User: An arginine on a strand of this bacterial DUF1330 domain-containing protein meets the backbone of a nanobody's CDR3 loop. What else does the site offer?

Target: MSVLVLVQGNPKPDKAEILQQYQQVARAVIGKHGGQPVARGSGIGSLHGAHKWQVGIVIRFPDEASVRAWYADPDYQKVLPLRDQAYGEGELEITMFQE

Starting nanobody: QVQLQESGGGLVQAGGSLRLSCAASGNTFNIGSMGWYRQAPGKERELVASIYNRGNINYADSVKGRFTISRDNAKNTVYLQMNSLKPEDTAVYYCAALVFDPGSGPFDYLHVHTYWGQGTQVTVSS

Here is the predicted structure of the unmutated complex.
């Protein structure tokens, strides 16, 4: 059964180039493991709760094993320092949901 | 293409106030977040304050309680109200904006650019 991955984040204003470098690799590895982008958007506010996310992305994978294979992929793991530079602590959440 | 123009810098005595403005022009409908950064002589550029579209505001610890960032989306302008200024606030202040690529489809990944203003000098005398 397919799995949805939700990405919610607040990228730093001065880190667009770093974010783009990270996303280029992340996109390739996500695709390698069968991930398909479903939707994305820029934040327009919160209706309830403390978090106010600037970015929302939804990616569908074939199953949980594929999600975990993407996340564990050495090519993806190599760019986590770029991800950490682009997002502050607590300013990125990546979560999985069974469809 | 986005252009950023800072204004409002100048010389002020310690304890005084200044208000900086950063006006964005050009292709501005996809500006996501904006921020103020500063660079003192011999130091690296550092975050002062950032503001997301209709959302989170972050401040450097050194300016919390003294500086307030705000945004007027109708004017595509971000402001930095600086109160209780200290000599250590002396720096060139830069505006930065994170801009999303408007040509991306709804199912493509994010394409983003950072644009910088030219900077405005703030000098705080004792």
């Amino acid at each position: 059964m397919s799995v949805l991955v939700l990405v919610q984040g607040n990228p730093k204003p001065d880190k667009a180039e770093i974010l783009q470098q990270y996303q280029q690799v992340a996109r390739a590895v996500i695709g390698k493991h069968g991930g398909q982008p479903v939707a994305r958007g820029s934040g327009i506010g919160s209706l309830h709760g403390a978090h106010k996310w600037q970015v929302g992305i939804v990616i569908r994978f074939p199953d949980e094993a594929s999600v975990r294979a993407w996340y564990a992929d050495p090519d993806y793991q190599k760019v986590l320092p770029l991800r950490d530079q682009a997002y502050g602590e607590g300013e990125l959440e990546i979560t999985m949901f069974q469809e | 293409q986005v252009q950023l123009q800072e204004s409002g810098g100048g010389l002020v005595q310690a304890g005084g106030s200044l208000r900086l403005s950063c006006a964005a022009s050009g292709n501005t409908f996809n500006i996501g977040s904006m921020g103020w950064y500063r660079q003192a002589p011999g130091k690296e550029r550092e975050l002062v304050a950032s503001i997301y579209n209709r959302g989170n505001i972050n401040y450097a610890d050194s300016v919390k309680g003294r500086f307030t960032i705000s945004r007027d989306n109708a004017k595509n302008t971000v402001y930095l109200q600086m109160n209780s200024l200290k000599p250590e606030d002396t720096a060139v202040y830069y505006c930065a904006a994170l801009v999303f690529d408007p040509g991306s489809g709804p199912f493509d990944y994010l394409h983003v650019h950072t644009y910088w203003g030219q900077g405005t000098q703030v000098t705080v005398s004792s």

Advisor: Beyond that residue, the target's Arg40, it offers neighboring strands, a helix bearing Gln23 and Arg27, and a loop around Pro13. Structures and binding changes here are all computed, with no measurement confirming them. Numbering is sequential along each chain, not an antibody scheme. Swapped residues are the nanobody's, and the residues they touch are the target's.

User: Tyr109 in CDR3 rests against Arg27 and Pro37. Does aspartate in place of Tyr109 improve predicted binding?

Advisor: No, predicted binding gets worse, and no reliable pose emerges. A short, charged side chain probably cannot replace the ring's broad contact.

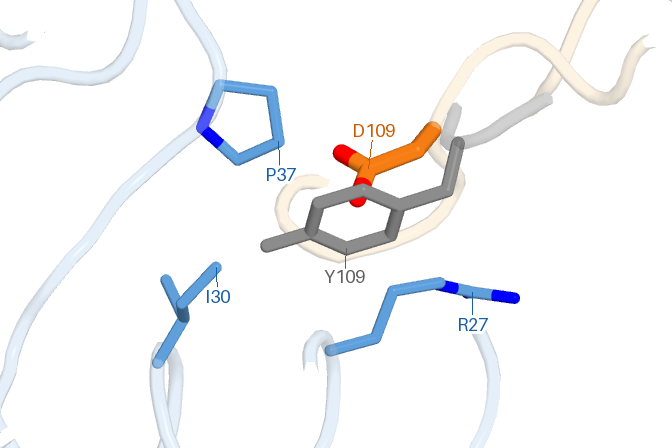
Aspartate (orange) in place of Tyr109 (gray), with the target's Arg27, Ile30 and Pro37 (blue). Only one of the repeated predictions is pictured each time, with dashes for its possible hydrogen bonds; some don't hold up in repeat predictions, and the text doesn't count them.

User: His111 in CDR3 grazes Gln23 and Arg27. Is tryptophan in place of His111 a predicted upgrade?

Advisor: No, it's a predicted downgrade. The placement becomes uncertain, so contacts offer no explanation.

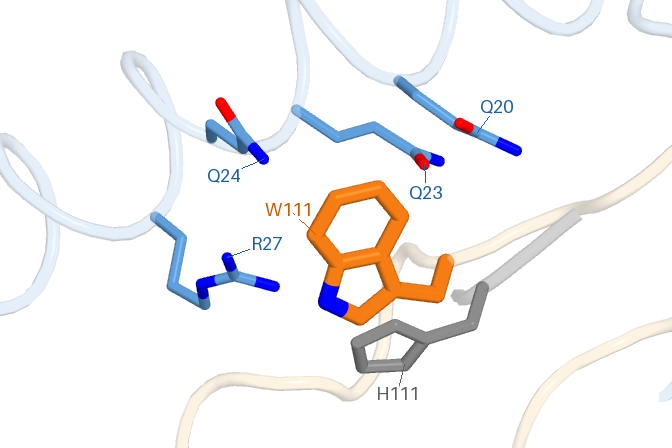
Tryptophan in place of His111, with Gln23 and Arg27.

User: Gly32 in CDR1 brushes Gln54. With glutamine in place of Gly32, would the modelled nanobody hold on more firmly?

Advisor: No, less firmly in the prediction, with no dependable pose. The loop may need glycine's smallness or flexibility.

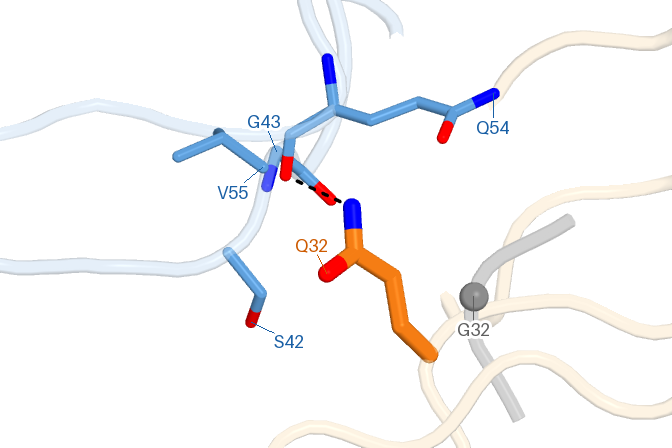
Glutamine in place of Gly32, with Gln54 and Val55.

User: Pro102 in CDR3 makes no lasting contact. Is tyrosine in place of Pro102 expected to stick better?

Advisor: Yes, predicted binding improves, making this the best design so far. Tyr102 lies against Arg40 and Gly41, hydrogen-bonds to Ser42, and bonds to Arg40 through its backbone. The nanobody's Pro106 and Leu110 also gain backbone bonds. A flat ring with a hydroxyl seems suited to this strand of small residues.

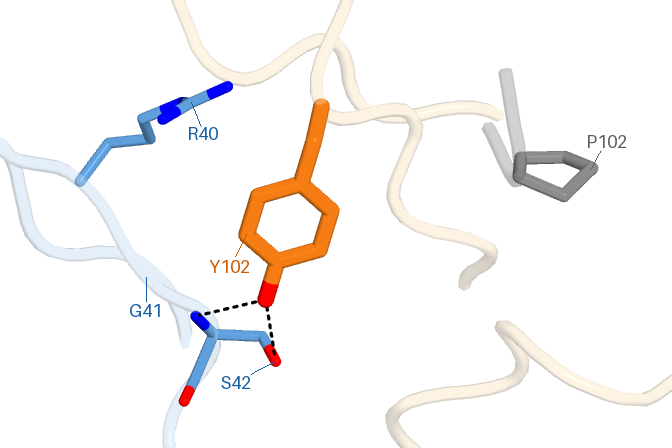
Tyrosine in place of Pro102, with Arg40, Gly41 and Ser42, the old binder overlaid on the new pose.

User: Tyr109 now touches Arg27, Pro37, Ile57 and Ile59, while Leu110 contacts Arg27, Arg40 and Gly41. Are threonine in place of Tyr109 and tyrosine in place of Leu110 a predicted upgrade?

Advisor: No, they're a large predicted downgrade, without a trustworthy pose. Threonine may be too small for that hydrophobic patch, but this design cannot separate the swaps.

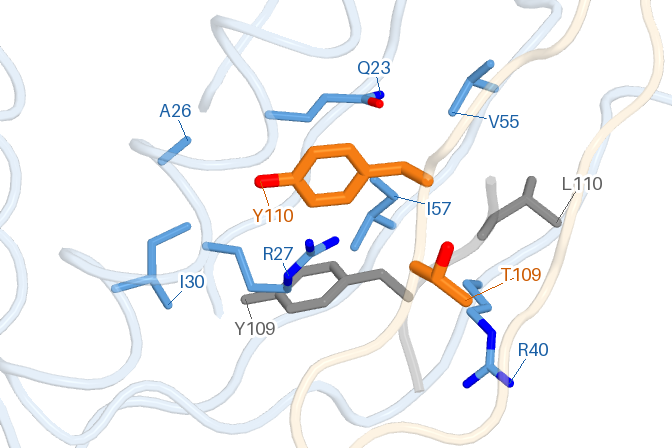
Threonine in place of Tyr109 and tyrosine in place of Leu110, with Arg27, Val55 and Ile57.

User: Arg54 in CDR2 leans on Ile44, and Tyr109 covers its patch. Would aspartate in place of Arg54 and phenylalanine in place of Tyr109 give a firmer modelled hold?

Advisor: No, a looser one is predicted. Asp54 touches Gly45 and hydrogen-bonds to the target's Gln54. Phe109 keeps most of the patch, trading Ile57 for Ile30, while Leu110 loses its bond to Arg27. Either swap could be responsible.

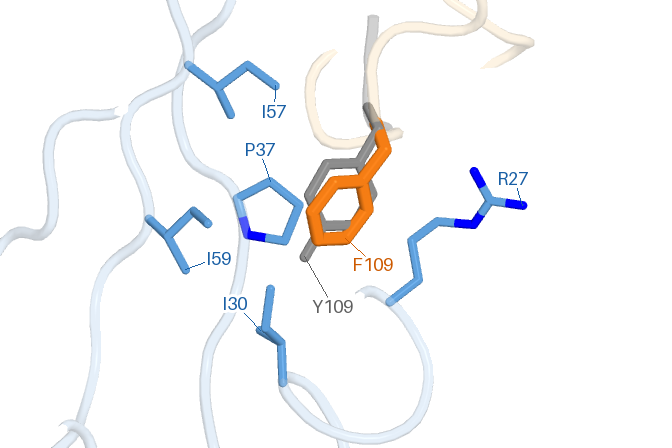
Phenylalanine in place of Tyr109, with Arg27, Ile30, Pro37 and Ile59.

User: Does histidine in place of Tyr109, on that same patch, improve predicted binding?

Advisor: No, predicted binding is far worse, and the pose is unresolved. Histidine's smaller, more polar ring is probably a poor partner for proline and isoleucines.

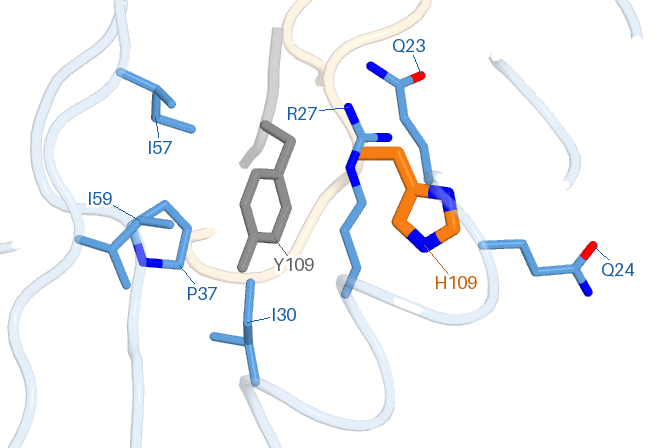
Histidine in place of Tyr109, overlaid on the earlier pose, with Arg27, Pro37 and Ile57.

User: Pro106 in CDR3 bonds to Arg40 through its backbone. Is lysine in place of Pro106 a predicted upgrade?

Advisor: No, it's a sideways move in the prediction, and proline stays. Lys106 only skims Pro37, Val38 and Arg40, suggesting that the lost bond matters little.

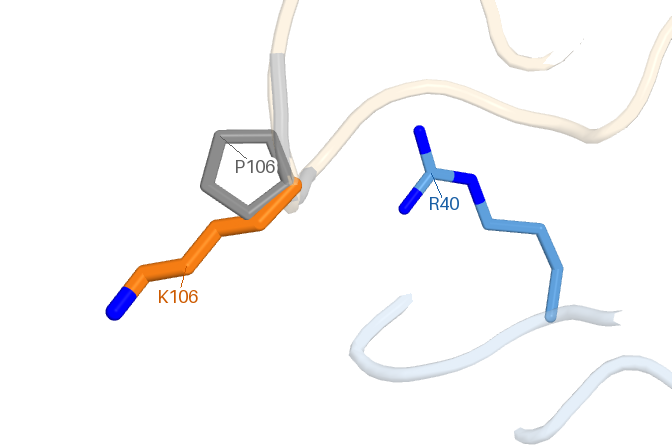
Lysine in place of Pro106, with Arg40.

User: Asn56 in CDR2 grazes Gly45, Ser46 and Lys52, and Tyr109 still covers its patch. Would threonine in place of Asn56 and histidine in place of Tyr109 tighten the modelled hold?

Advisor: No, it's predicted to be much looser, with no reliable pose. Histidine alone does similar damage, so threonine's own effect is unclear.

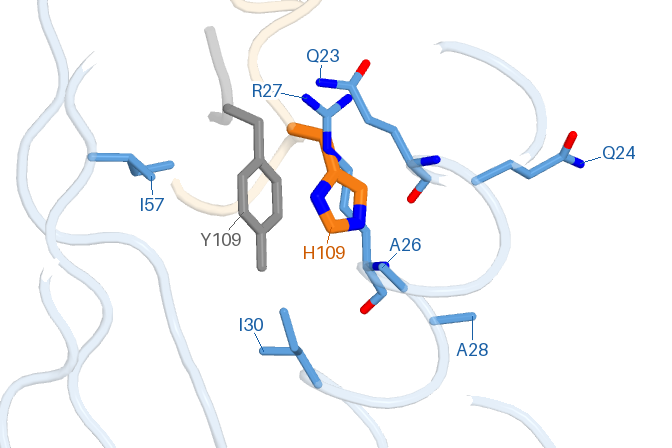
Histidine in place of Tyr109, overlaid on the earlier pose, with Arg27, Ile30 and Ile57.

User: Met34 in CDR1 has no stable contact, while Tyr52 in CDR2 touches Gln54 and bonds to Lys52's backbone. Are valine in place of Met34 and valine in place of Tyr52 expected to stick better?

Advisor: Yes, predicted binding improves, and both join Tyr102 in the best design so far. Val34 brushes Pro13, and Val52 sits against Asn10 and Gln54. The pose shifts, bringing the nanobody's Leu98 and Val112 onto Ala16 while some strand contacts lapse. Smaller side chains may let it settle differently, though neither swap can take sole credit.

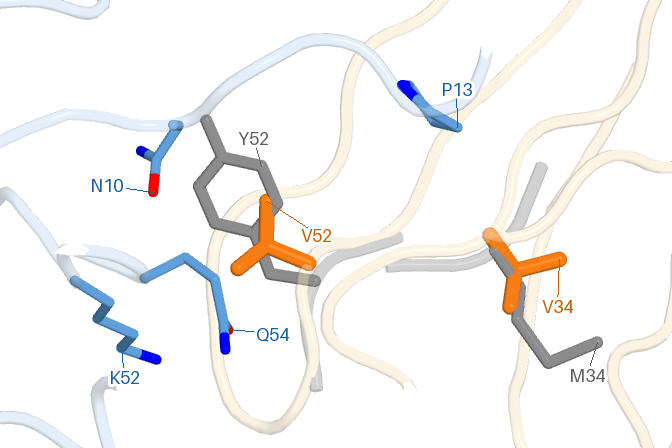
Valines in place of Met34 and Tyr52, with Asn10, Pro13 and Gln54, the old binder overlaid on the new pose.

User: Thr114 in CDR3 touches Asp14 and hydrogen-bonds to the backbone of Pro13 and Ala16. Is phenylalanine in place of Thr114 a predicted upgrade?

Advisor: No, it's a predicted downgrade. Phe114 contacts Pro11, Lys12, Pro13 and Ala16, but the pose moves and the framework's Tyr37 loses its bond to Asp14. The exposed backbone there seems to prefer a small hydroxyl to a bulky ring.

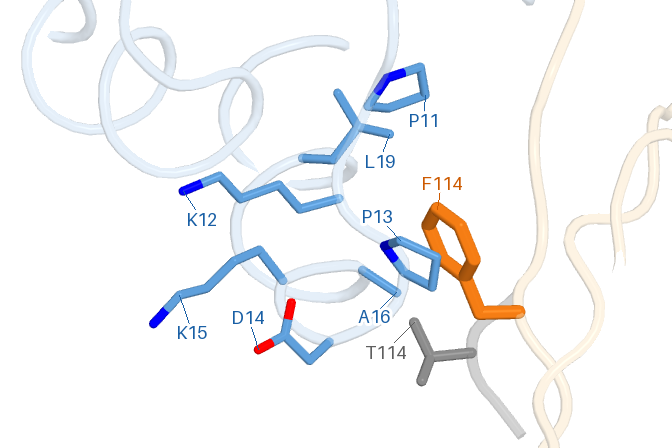
Phenylalanine in place of Thr114, with Pro13, Asp14 and Ala16.

User: Asp108 in CDR3 lightly touches Arg27 and Arg40. Would proline in place of Asp108 give a firmer modelled hold?

Advisor: No, a far weaker one is predicted, and the placement is uncertain. Proline removes a negative charge near two arginines and constrains the backbone; either could hurt.

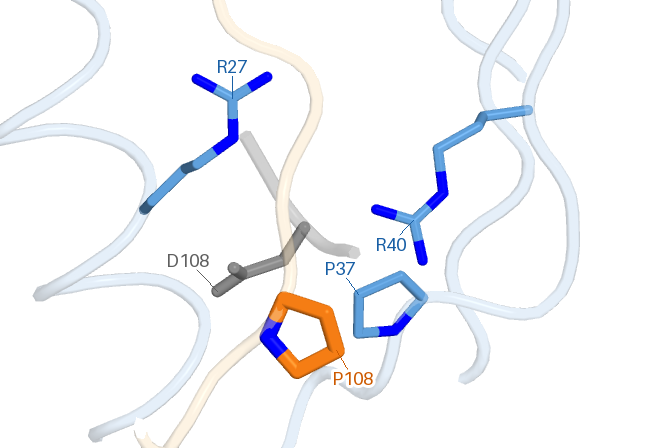
Proline in place of Asp108, with Arg27 and Arg40.

User: Leu110 now bonds to Gln23 through its backbone. Does tyrosine in place of Leu110 improve predicted binding?

Advisor: Yes, predicted binding improves greatly, and this becomes the best design so far. Tyr110 hydrogen-bonds to Gln23, makes a backbone bond to Arg27, and rests on Val55 and Ile57. The nanobody's Ser33 also gains a bond to Gln54. Tyrosine apparently serves both the polar helix and the hydrophobic strand. That points to Thr109 as the problem in the earlier pair, although the background differed.

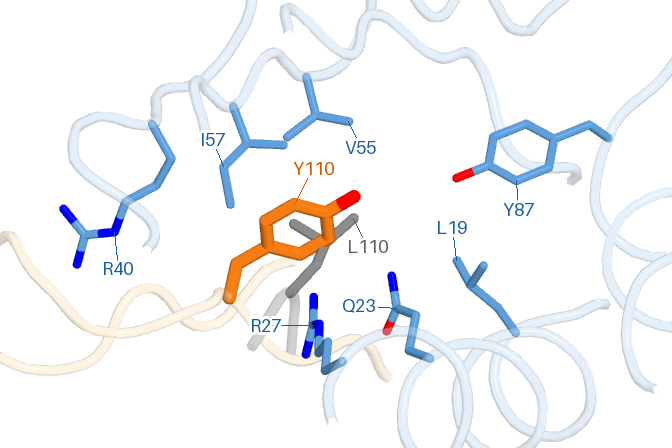
Tyrosine in place of Leu110, with Gln23, Arg27, Val55 and Ile57.

User: Asp108 now makes a backbone bond to Arg40. Is tryptophan in place of Asp108 a predicted upgrade?

Advisor: No, it's a steep predicted downgrade. Trp108 hardly reaches Arg40, and Ser33 loses Gln54, despite new bonds elsewhere. Added bulk or lost charge may be the cause.

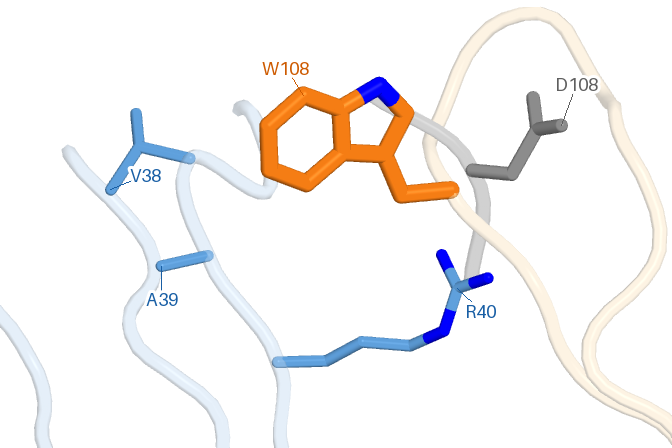
Tryptophan in place of Asp108, with Val38, Ala39 and Arg40.

User: Would asparagine in place of Asp108, at that Arg40 contact, hold more firmly in the model?

Advisor: No, much less firmly, by prediction. Asn108 touches Pro37 instead, the nanobody's Phe107 takes up the bond to Arg40, and Ser33 again loses Gln54. Asparagine is nearly aspartate's size, so lost charge best fits all three swaps here, though the modelled bond itself uses the backbone.

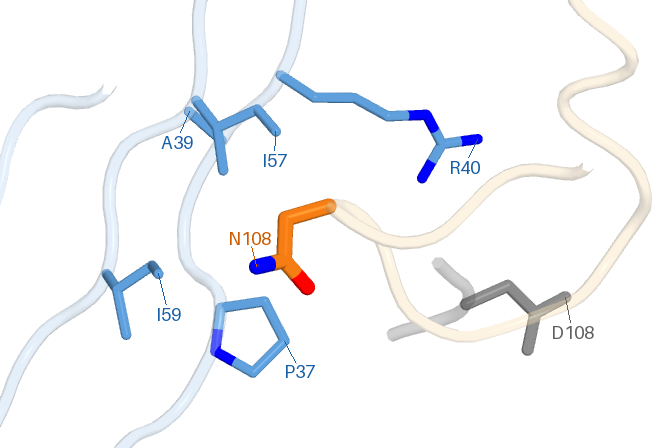
Asparagine in place of Asp108, with Pro37 and Arg40, the old binder overlaid on the new pose.

User: Tyr109 lies on Arg27, Pro37 and Ile57. Is tryptophan in place of Tyr109 expected to stick better?

Advisor: No, predicted binding stays roughly where it was, so tyrosine remains. Trp109 keeps those contacts and adds Ile30 and Ile59. The patch seems to accept a larger ring without rewarding it.

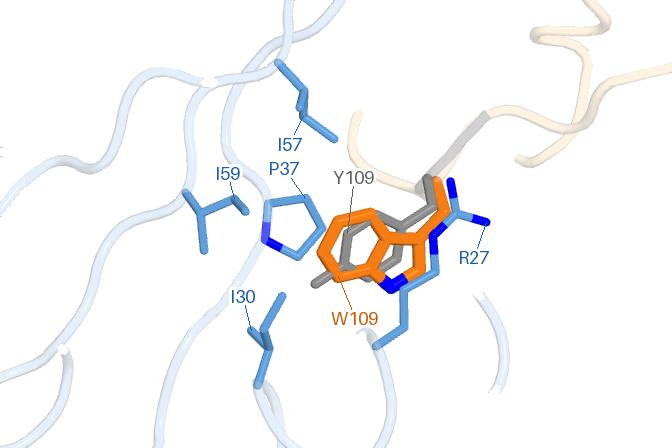
Tryptophan in place of Tyr109, with Arg27, Ile30, Pro37, Ile57 and Ile59.

User: Gly32 brushes Gln54, and Asn56 skims Asn10, Ala50, His51, Lys52 and Glu91. Are alanine in place of Gly32 and proline in place of Asn56 a predicted upgrade?

Advisor: No, they're a predicted downgrade. Ala32 presses on Gln54, Pro56 only grazes Lys52, and the nanobody's Ser33 and Ser50 lose their contacts. Alanine may displace Ser33, but proline could also be responsible.

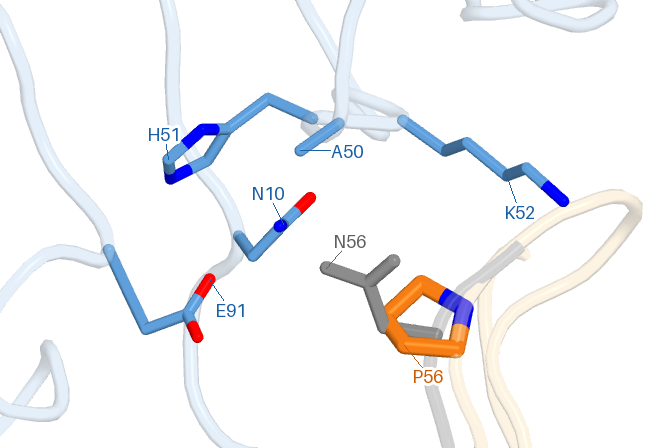
Proline in place of Asn56, with Asn10, His51 and Lys52.

User: Which design is best overall, and what does this target want?

Advisor: The design carrying Val34, Val52, Tyr102 and Tyr110 is predicted to bind far better than the start, with moderate confidence in its interface.

Final nanobody: QVQLQESGGGLVQAGGSLRLSCAASGNTFNIGSVGWYRQAPGKERELVASIVNRGNINYADSVKGRFTISRDNAKNTVYLQMNSLKPEDTAVYYCAALVFDYGSGPFDYYHVHTYWGQGTQVTVSS

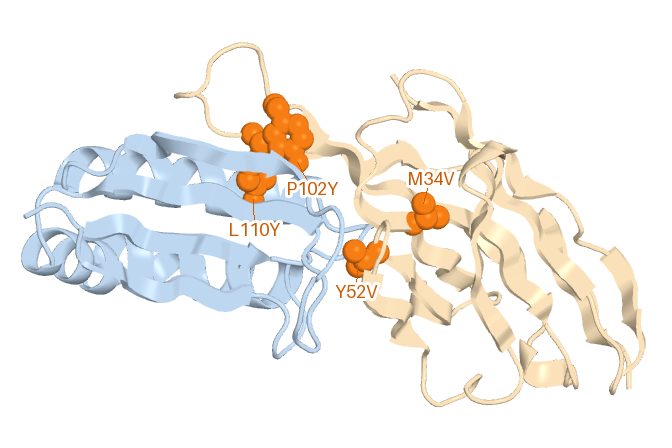
The final complex, with the target pale blue, the nanobody pale orange, and changed side chains as orange spheres.

The predictions favor a CDR3 with three large aromatics: Tyr102 along the target's Arg40 to Ser42, tyrosine or tryptophan at 109 on Arg27, Pro37 and Ile57, and Tyr110 bridging Gln23 and the strand's Val55 and Ile57. They also favor aspartate's negative charge at 108 near Arg40, threonine's small hydroxyl at 114 against the Pro13 loop, valines at 34 and 52 as a pair, and glycine at 32. They argue against smaller polar residues at 109, neutral replacements at 108, and bulky rings at 111 or 114.